The target is the Spx/MgsR family RNA polymerase-binding regulatory protein from Aliikangiella.

Target sequence: MSNALQVYGIRNCDTVKKALKWLNENQLDTEFHDFKKESLPEAVVAEWFSQIDQKKLINRRGLTWRKLDDSQKALTEPSDLIPLIIENPTLVKRPVVFHQGVWSVGYDESDWQSRFL

Starting nanobody: EVQLVESGGGLVQPGGSLRLSCAASGVDVRYSVMGWFRQAPGKGREFVATHEIDGSSSRTNYADSVKGRFTISRDNAGNSVYLQMNSLRAEDTAVYYCLFYRPYKSDDPEENEYWGQGTQVTVSS

Folding the sequences together gives this model.
Amino acid sequence: MSNALQVYGIRNCDTVKKALKWLNENQLDTEFHDFKKESLPEAVVAEWFSQIDQKKLINRRGLTWRKLDDSQKALTEPSDLIPLIIENPTLVKRPVVFHQGVWSVGYDESDWQSRFL
Amino acid sequence: EVQLVESGGGLVQPGGSLRLSCAASGVDVRYSVMGWFRQAPGKGREFVATHEIDGSSSRTNYADSVKGRFTISRDNAGNSVYLQMNSLRAEDTAVYYCLFYRPYKSDDPEENEYWGQGTQVTVSS
Repeated sequence: MSNALQVYGIRNCDTVKKALKWLNENQLDTEFHDFKKESLPEAVVAEWFSQIDQKKLINRRGLTWRKLDDSQKALTEPSDLIPLIIENPTLVKRPVVFHQGVWSVGYDESDWQSRFL
Repeated sequence: EVQLVESGGGLVQPGGSLRLSCAASGVDVRYSVMGWFRQAPGKGREFVATHEIDGSSSRTNYADSVKGRFTISRDNAGNSVYLQMNSLRAEDTAVYYCLFYRPYKSDDPEENEYWGQGTQVTVSS
């Protein structure tokens, strides 16, 4: 198993660009997974729900969420939300990062300094 | 500066048709969404239709209430979007707002959403 940080996101996203730049500048070995270019694996998304509060993971403020119909917006269980995310990957806040068994979402430079350096 | 200019609204009888247009300027159209939301009096904005450019492919989405009656299209340059509204009903009466949206650029609505000023559609006999 690689010791590299696993980073899931969209390469052209401003926050992801900042995160990848920070990781590179701190010489942290990373593997980037662009979930715009490749479908998110169902098993990976299930792991996110097992460790990350869905209120942090899902962007319910954006237009991708707001254009969903009422039945989709009523879904609350991870088993229902996983296929929704796979069909609509911009519902996921990014980056989503895996390091030493721990998943997290978002770029937080202070947190990352304590965790990765 | 991003600017969105809507046109094509008006008064029409039930069963009639209208075609809305929206032109975006100052935009990068790659990996972008254009489309329409509407707002009836006393209600929030509701989704109508979107056209997404995703590299070399495109995708359309429609609200259930307009499927089969409304058709969204986008010009070849990708900076104008059109909504053909057929079989109009009284419940389609609303201000229709054009949107330009780049979900891949940012997940913050304040950084990735742009709205037009709206065009009134009134369906009444």

All structures and binding effects described here come from computation, not measurement.

## Variant 1: V29F+D54R

The V29F+D54R change is predicted to help binding, and this variant becomes the incumbent. In the binder's CDR2, Asp54 only grazes target Lys36, whereas Arg54 hydrogen-bonds to the backbone of target Glu87. Binder Arg59 also settles against that glutamate. Position 29 in CDR1 makes no lasting contact either way, so the arginine looks the likelier contributor, though neither change is tested alone.

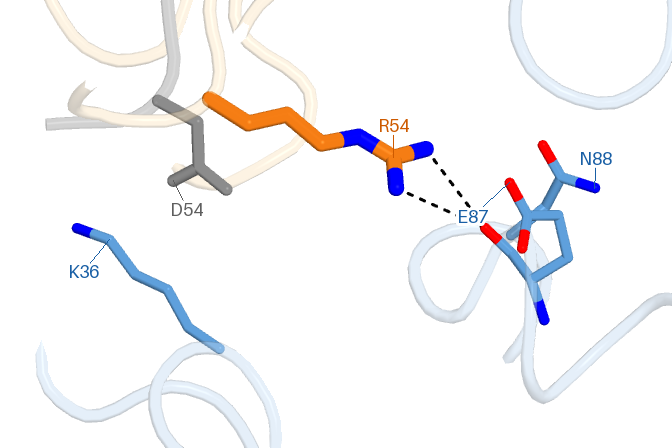
D54R beside target Lys36, Glu87 and Asn88, with the old side chain gray, the new one orange and target residues blue. Only one of the repeated predictions is pictured each time, with dashes for its possible hydrogen bonds; the text counts only contacts that most of the models share.

## Variant 2: R54L+P103L

Against the incumbent, R54L+P103L ranks far lower for predicted binding. In CDR3, Pro103 rests on target Thr90 while its backbone hydrogen-bonds to target Arg94. Leu103 keeps neither contact, and Leu54 has no side-chain donor for the bond to target Glu87. Either loss could matter.

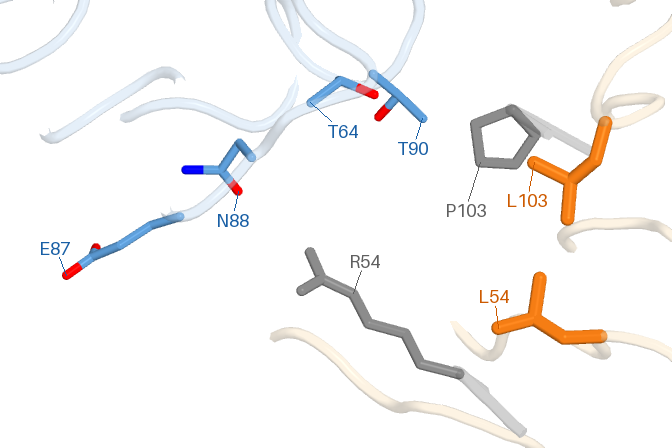
R54L and P103L with target Thr64, Glu87, Asn88 and Thr90.

## Variant 3: P103E

P103E strongly destabilizes the modelled complex. The local contacts do not explain this: Glu103 keeps the proline's interactions and adds hydrogen bonds to target Thr64 and Thr90. Elsewhere, however, binder Arg54 and Arg59 release the backbone of target Glu87. Perhaps the new bonds cannot repay the cost of desolvating a carboxylate and losing proline's rigidity.

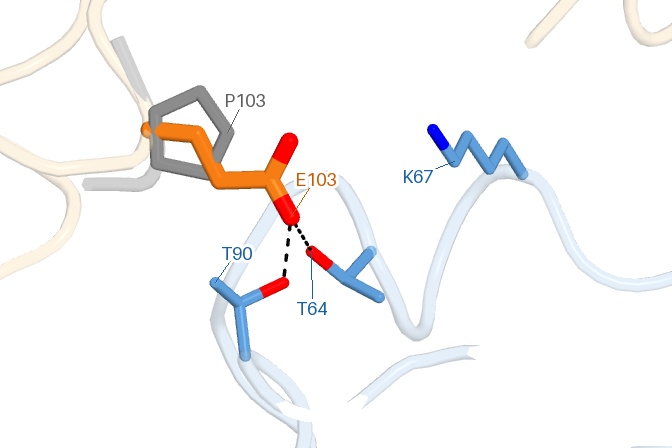
P103E among target Thr64, Lys67 and Thr90.

## Variant 4: P109V

The complex bearing P109V is expected to be much looser than the incumbent's. Pro109, further along CDR3, lies against target Arg61, but valine merely brushes target Asn59, Gly62 and Arg66. Binder Asp107 also loses its packing against target Arg94, suggesting that the ring helps position its neighbours.

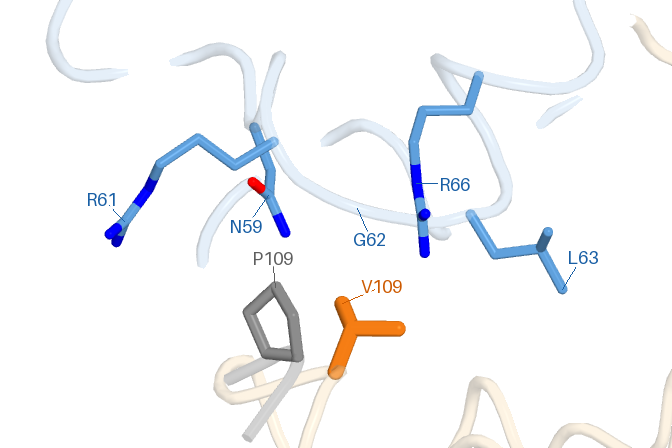
P109V near target Asn59, Arg61, Gly62 and Arg66.

## Variant 5: R54D+P103E

According to the structural model, R54D+P103E decreases binding. Asp54 trades the bond to target Glu87 for a salt bridge with target Lys36, which binder Glu52 also engages. The nanobody shifts, Glu103 only skims the surface, and binder Tyr31 and Arg59 lose contacts. The new charge pairs apparently fail to compensate.

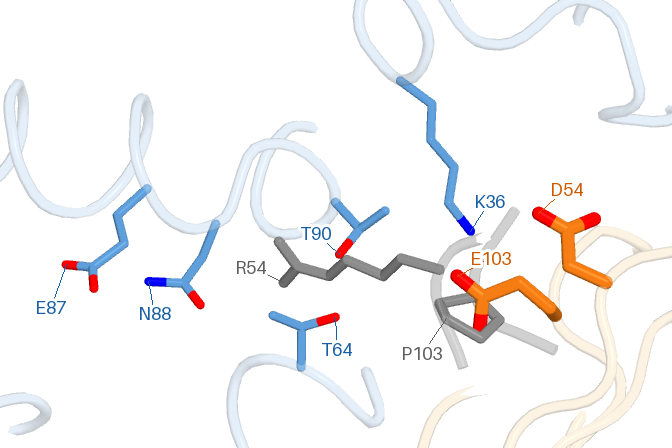
R54D and P103E with target Lys36, Thr64, Glu87 and Thr90.

## Variant 6: Y101R+Y104F

The Y101R+Y104F change is predicted to hurt binding severely. In the incumbent's CDR3, Tyr101 leans on target Leu63, and Tyr104 nestles among target Ile10, Lys36 and Thr90. The variant cannot be placed reliably on the target, so its contacts are unknown. A charge beside the leucine or the missing hydroxyl at 104 could be responsible.

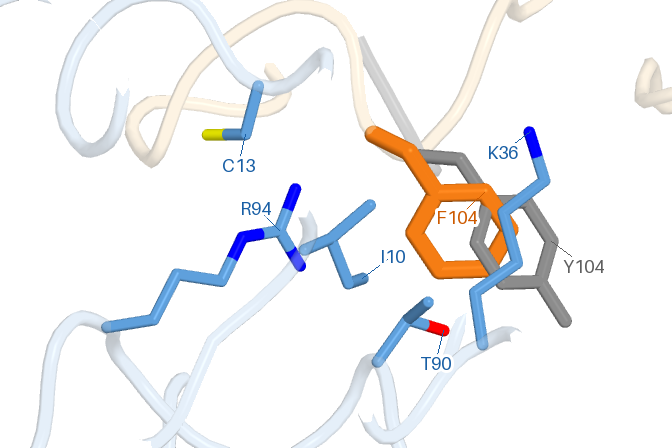
Y104F, with the variant laid onto the earlier design's pose, beside target Ile10, Lys36, Thr90 and Arg94.

## Variant 7: P109G

Compared with the incumbent, P109G ranks far lower for computed binding. Glycine gives up the contact with target Arg61 and scarcely reaches target Gly62, while binder Asp107 loses its bond to the backbone of target Arg94. With both a branched and a flexible replacement faring poorly, proline's particular shape probably matters here.

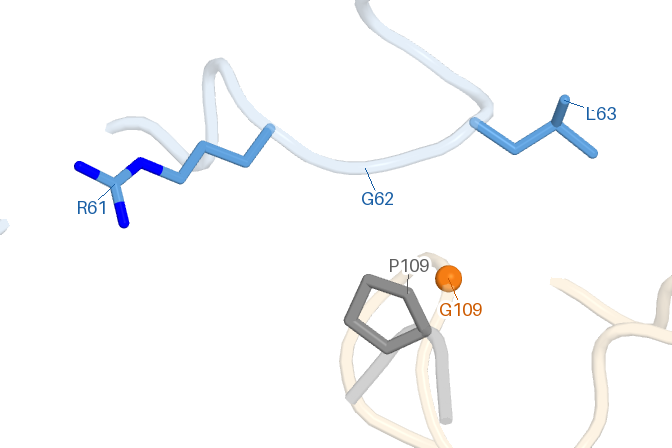
P109G beside target Arg61, Gly62 and Leu63.

## Variant 8: E52I+S106W

E52I+S106W greatly destabilizes the predicted complex. Both original residues make only glancing contact, Glu52 in CDR2 with target Lys67 and Ser106 in CDR3 with target Cys13 and Arg94. Yet no dependable binding arrangement emerges once they are replaced. Tryptophan may be too bulky, although its effect cannot be separated from the loss of the acid.

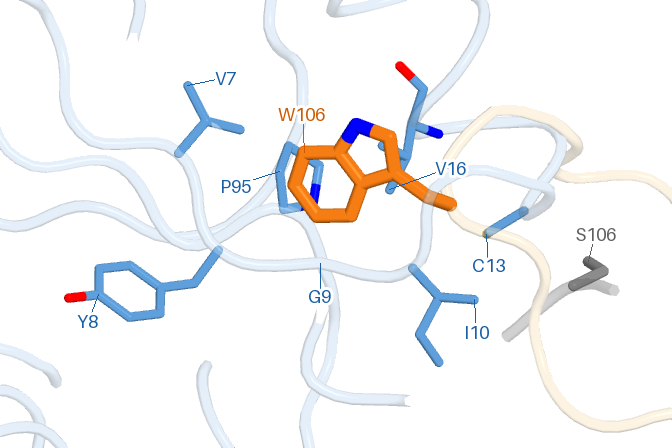
S106W, with the variant superimposed on the earlier design's pose, near target Gly9, Ile10, Cys13 and Pro95.

## Variant 9: Y104F

With Y104F alone, the complex is expected to be far looser than the incumbent's. Phenylalanine retains the ring that meets target Ile10, Lys36 and Thr90, but the binder's placement becomes uncertain. Removing the hydroxyl is thus damaging without Y101R. It may serve a polar role, though the incumbent's contacts show no hydrogen bond for it.

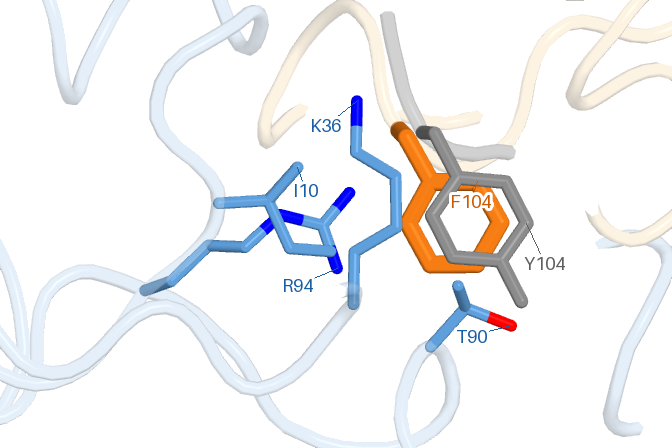
Y104F among target Ile10, Lys36, Thr90 and Arg94.

## Variant 10: E113S

In the model, E113S sharply decreases binding. Glu113, late in CDR3, touches target Leu63 and forms a salt bridge with target Arg66. With serine, the nanobody has no well-defined position. A short, neutral side chain presumably lacks both the reach and the charge to hold that arginine.

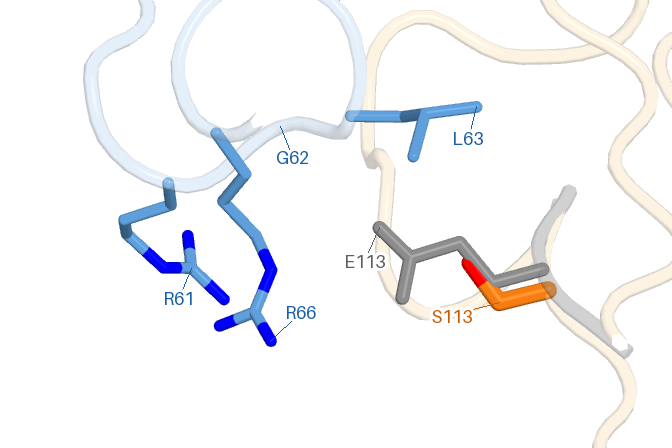
E113S with target Arg61, Gly62, Leu63 and Arg66.

## Variant 11: P103M

The P103M change is predicted to hurt binding badly. Methionine could in principle replace proline's nonpolar contact with target Thr90, but no trustworthy arrangement results. Taken with leucine and glutamate, this suggests that the site needs a compact ring and a constrained backbone.

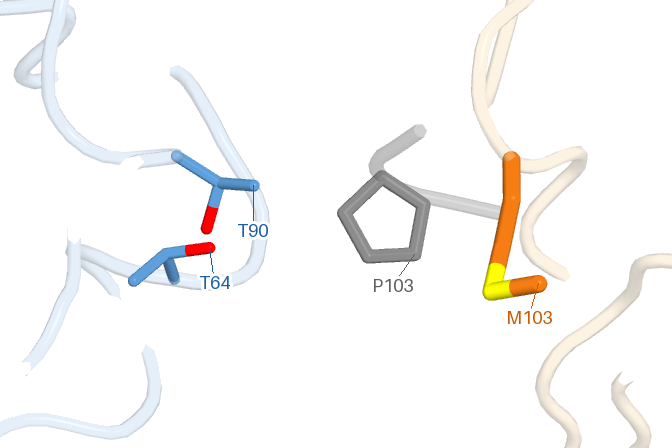
P103M beside target Thr64 and Thr90.

## Variant 12: K105H

K105H ranks far below the incumbent for predicted binding. Lys105 in CDR3 holds target Asp14 through packing, a salt bridge and a backbone-to-backbone hydrogen bond, despite the like charge of nearby target Lys17. Histidine, shorter and mostly neutral, only grazes target Cys13. Binder Asp107 also loses its bonds to target Asn59 and Arg94, so the lysine probably anchors this stretch of loop.

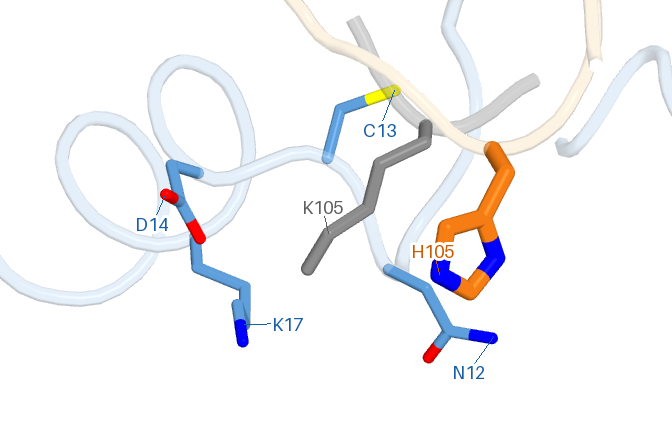
K105H near target Asn12, Cys13, Asp14 and Lys17.

## Variant 13: Y31D

Y31D stabilizes the modelled complex and joins V29F+D54R in the incumbent. Tyr31 in CDR1 lies against target Lys36; aspartate preserves that contact and adds a salt bridge, the likely source of the gain. Binder Arg54 also switches from the backbone of target Glu87 to that of Lys36, so two loops now converge on this lysine.

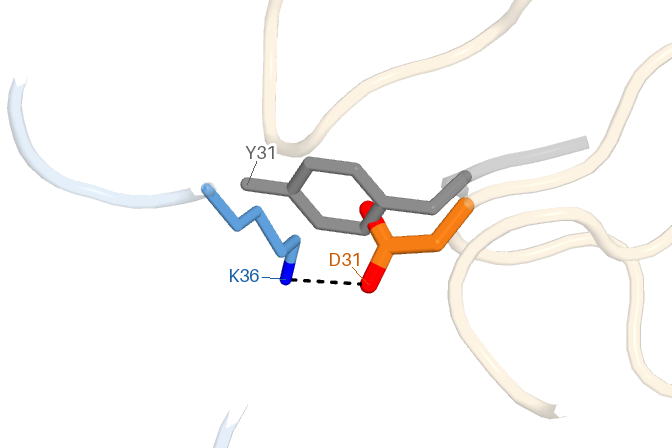
Y31D beside target Lys36.

## Variant 14: R54I+P103M

The complex carrying R54I+P103M is predicted to be much looser than the new incumbent's. Ile54 abandons target Lys36, and binder Asp31 loses its packing there too. Met103 still meets target Thr90 but lacks the backbone bond to target Arg94. Salt bridges gained elsewhere do not rescue the variant, and since P103M was harmful alone, the isoleucine's share is unclear.

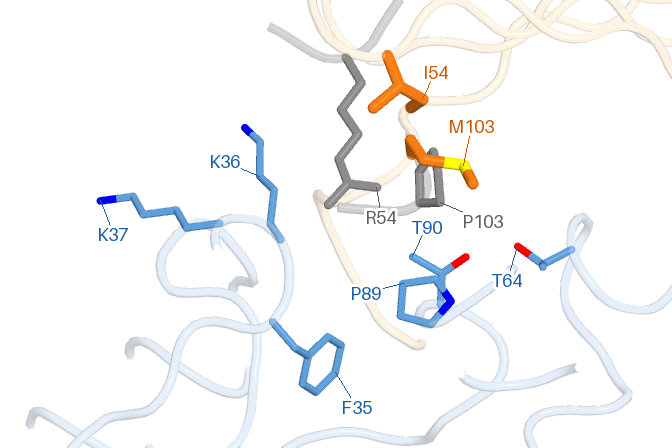
R54I and P103M with target Phe35, Lys36, Thr64 and Thr90.

## Variant 15: Y101A

According to the model, Y101A increases binding, and the change is kept. In the incumbent, Tyr101 rests on target Leu63 and hydrogen-bonds to its backbone and to target Thr64. Alanine hardly reaches the leucine, and binder Trp115 loses contact with it. In exchange, binder Val33 meets Leu63, while target Lys67 loses binder Phe37 but gains a salt bridge with Glu52 and contact with Asn61. Removing the bulky ring plausibly lets this face seat better.

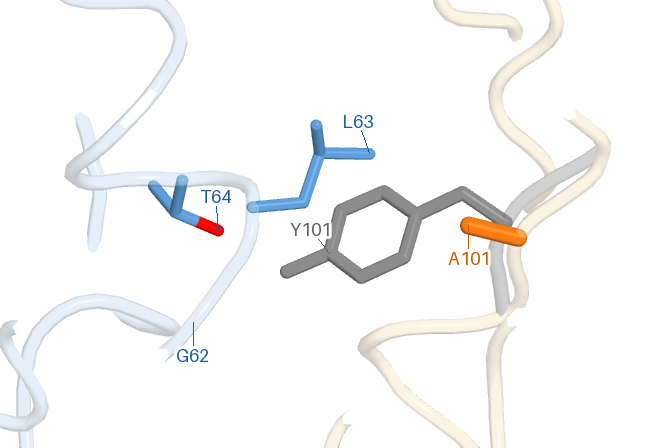
Y101A beside target Gly62, Leu63 and Thr64.

## What the target favors

The best design carries V29F+Y31D+D54R+Y101A and ranks far above the starting nanobody for predicted binding, with a confidently modelled interface.

Final sequence: EVQLVESGGGLVQPGGSLRLSCAASGVDFRDSVMGWFRQAPGKGREFVATHEIRGSSSRTNYADSVKGRFTISRDNAGNSVYLQMNSLRAEDTAVYYCLFARPYKSDDPEENEYWGQGTQVTVSS

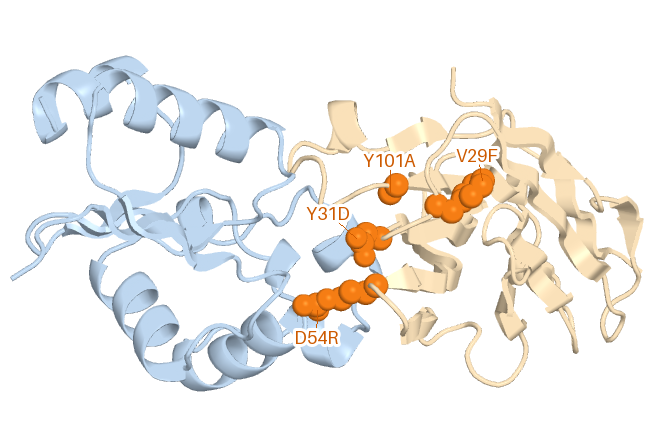
The whole final complex, with the target pale blue, the binder pale orange and side chains that differ from the start as orange spheres.

The predictions favor preserving the core of the binder's CDR3: prolines at 103 and 109 against target Thr90 and Arg61, and a tyrosine at 104 complete with its hydroxyl. They also favor long, complementary charges, with binder Lys105 facing target Asp14 and binder Glu113 facing target Arg66.

The gains lie around that core. Target Lys36 appears to suit an acid at binder position 31 and, less certainly, an arginine at 54 that reaches its backbone. Beside target Leu63, a small residue at binder position 101 is preferred. Binder Phe29 has no demonstrated role.

The predictions argue against replacing either proline, breaking those charge pairs and, possibly, adding bulk at binder position 106. Extra hydrogen bonds alone are a poor guide: P103E adds them locally and weakens predicted binding, while Y101A gives them up and strengthens it.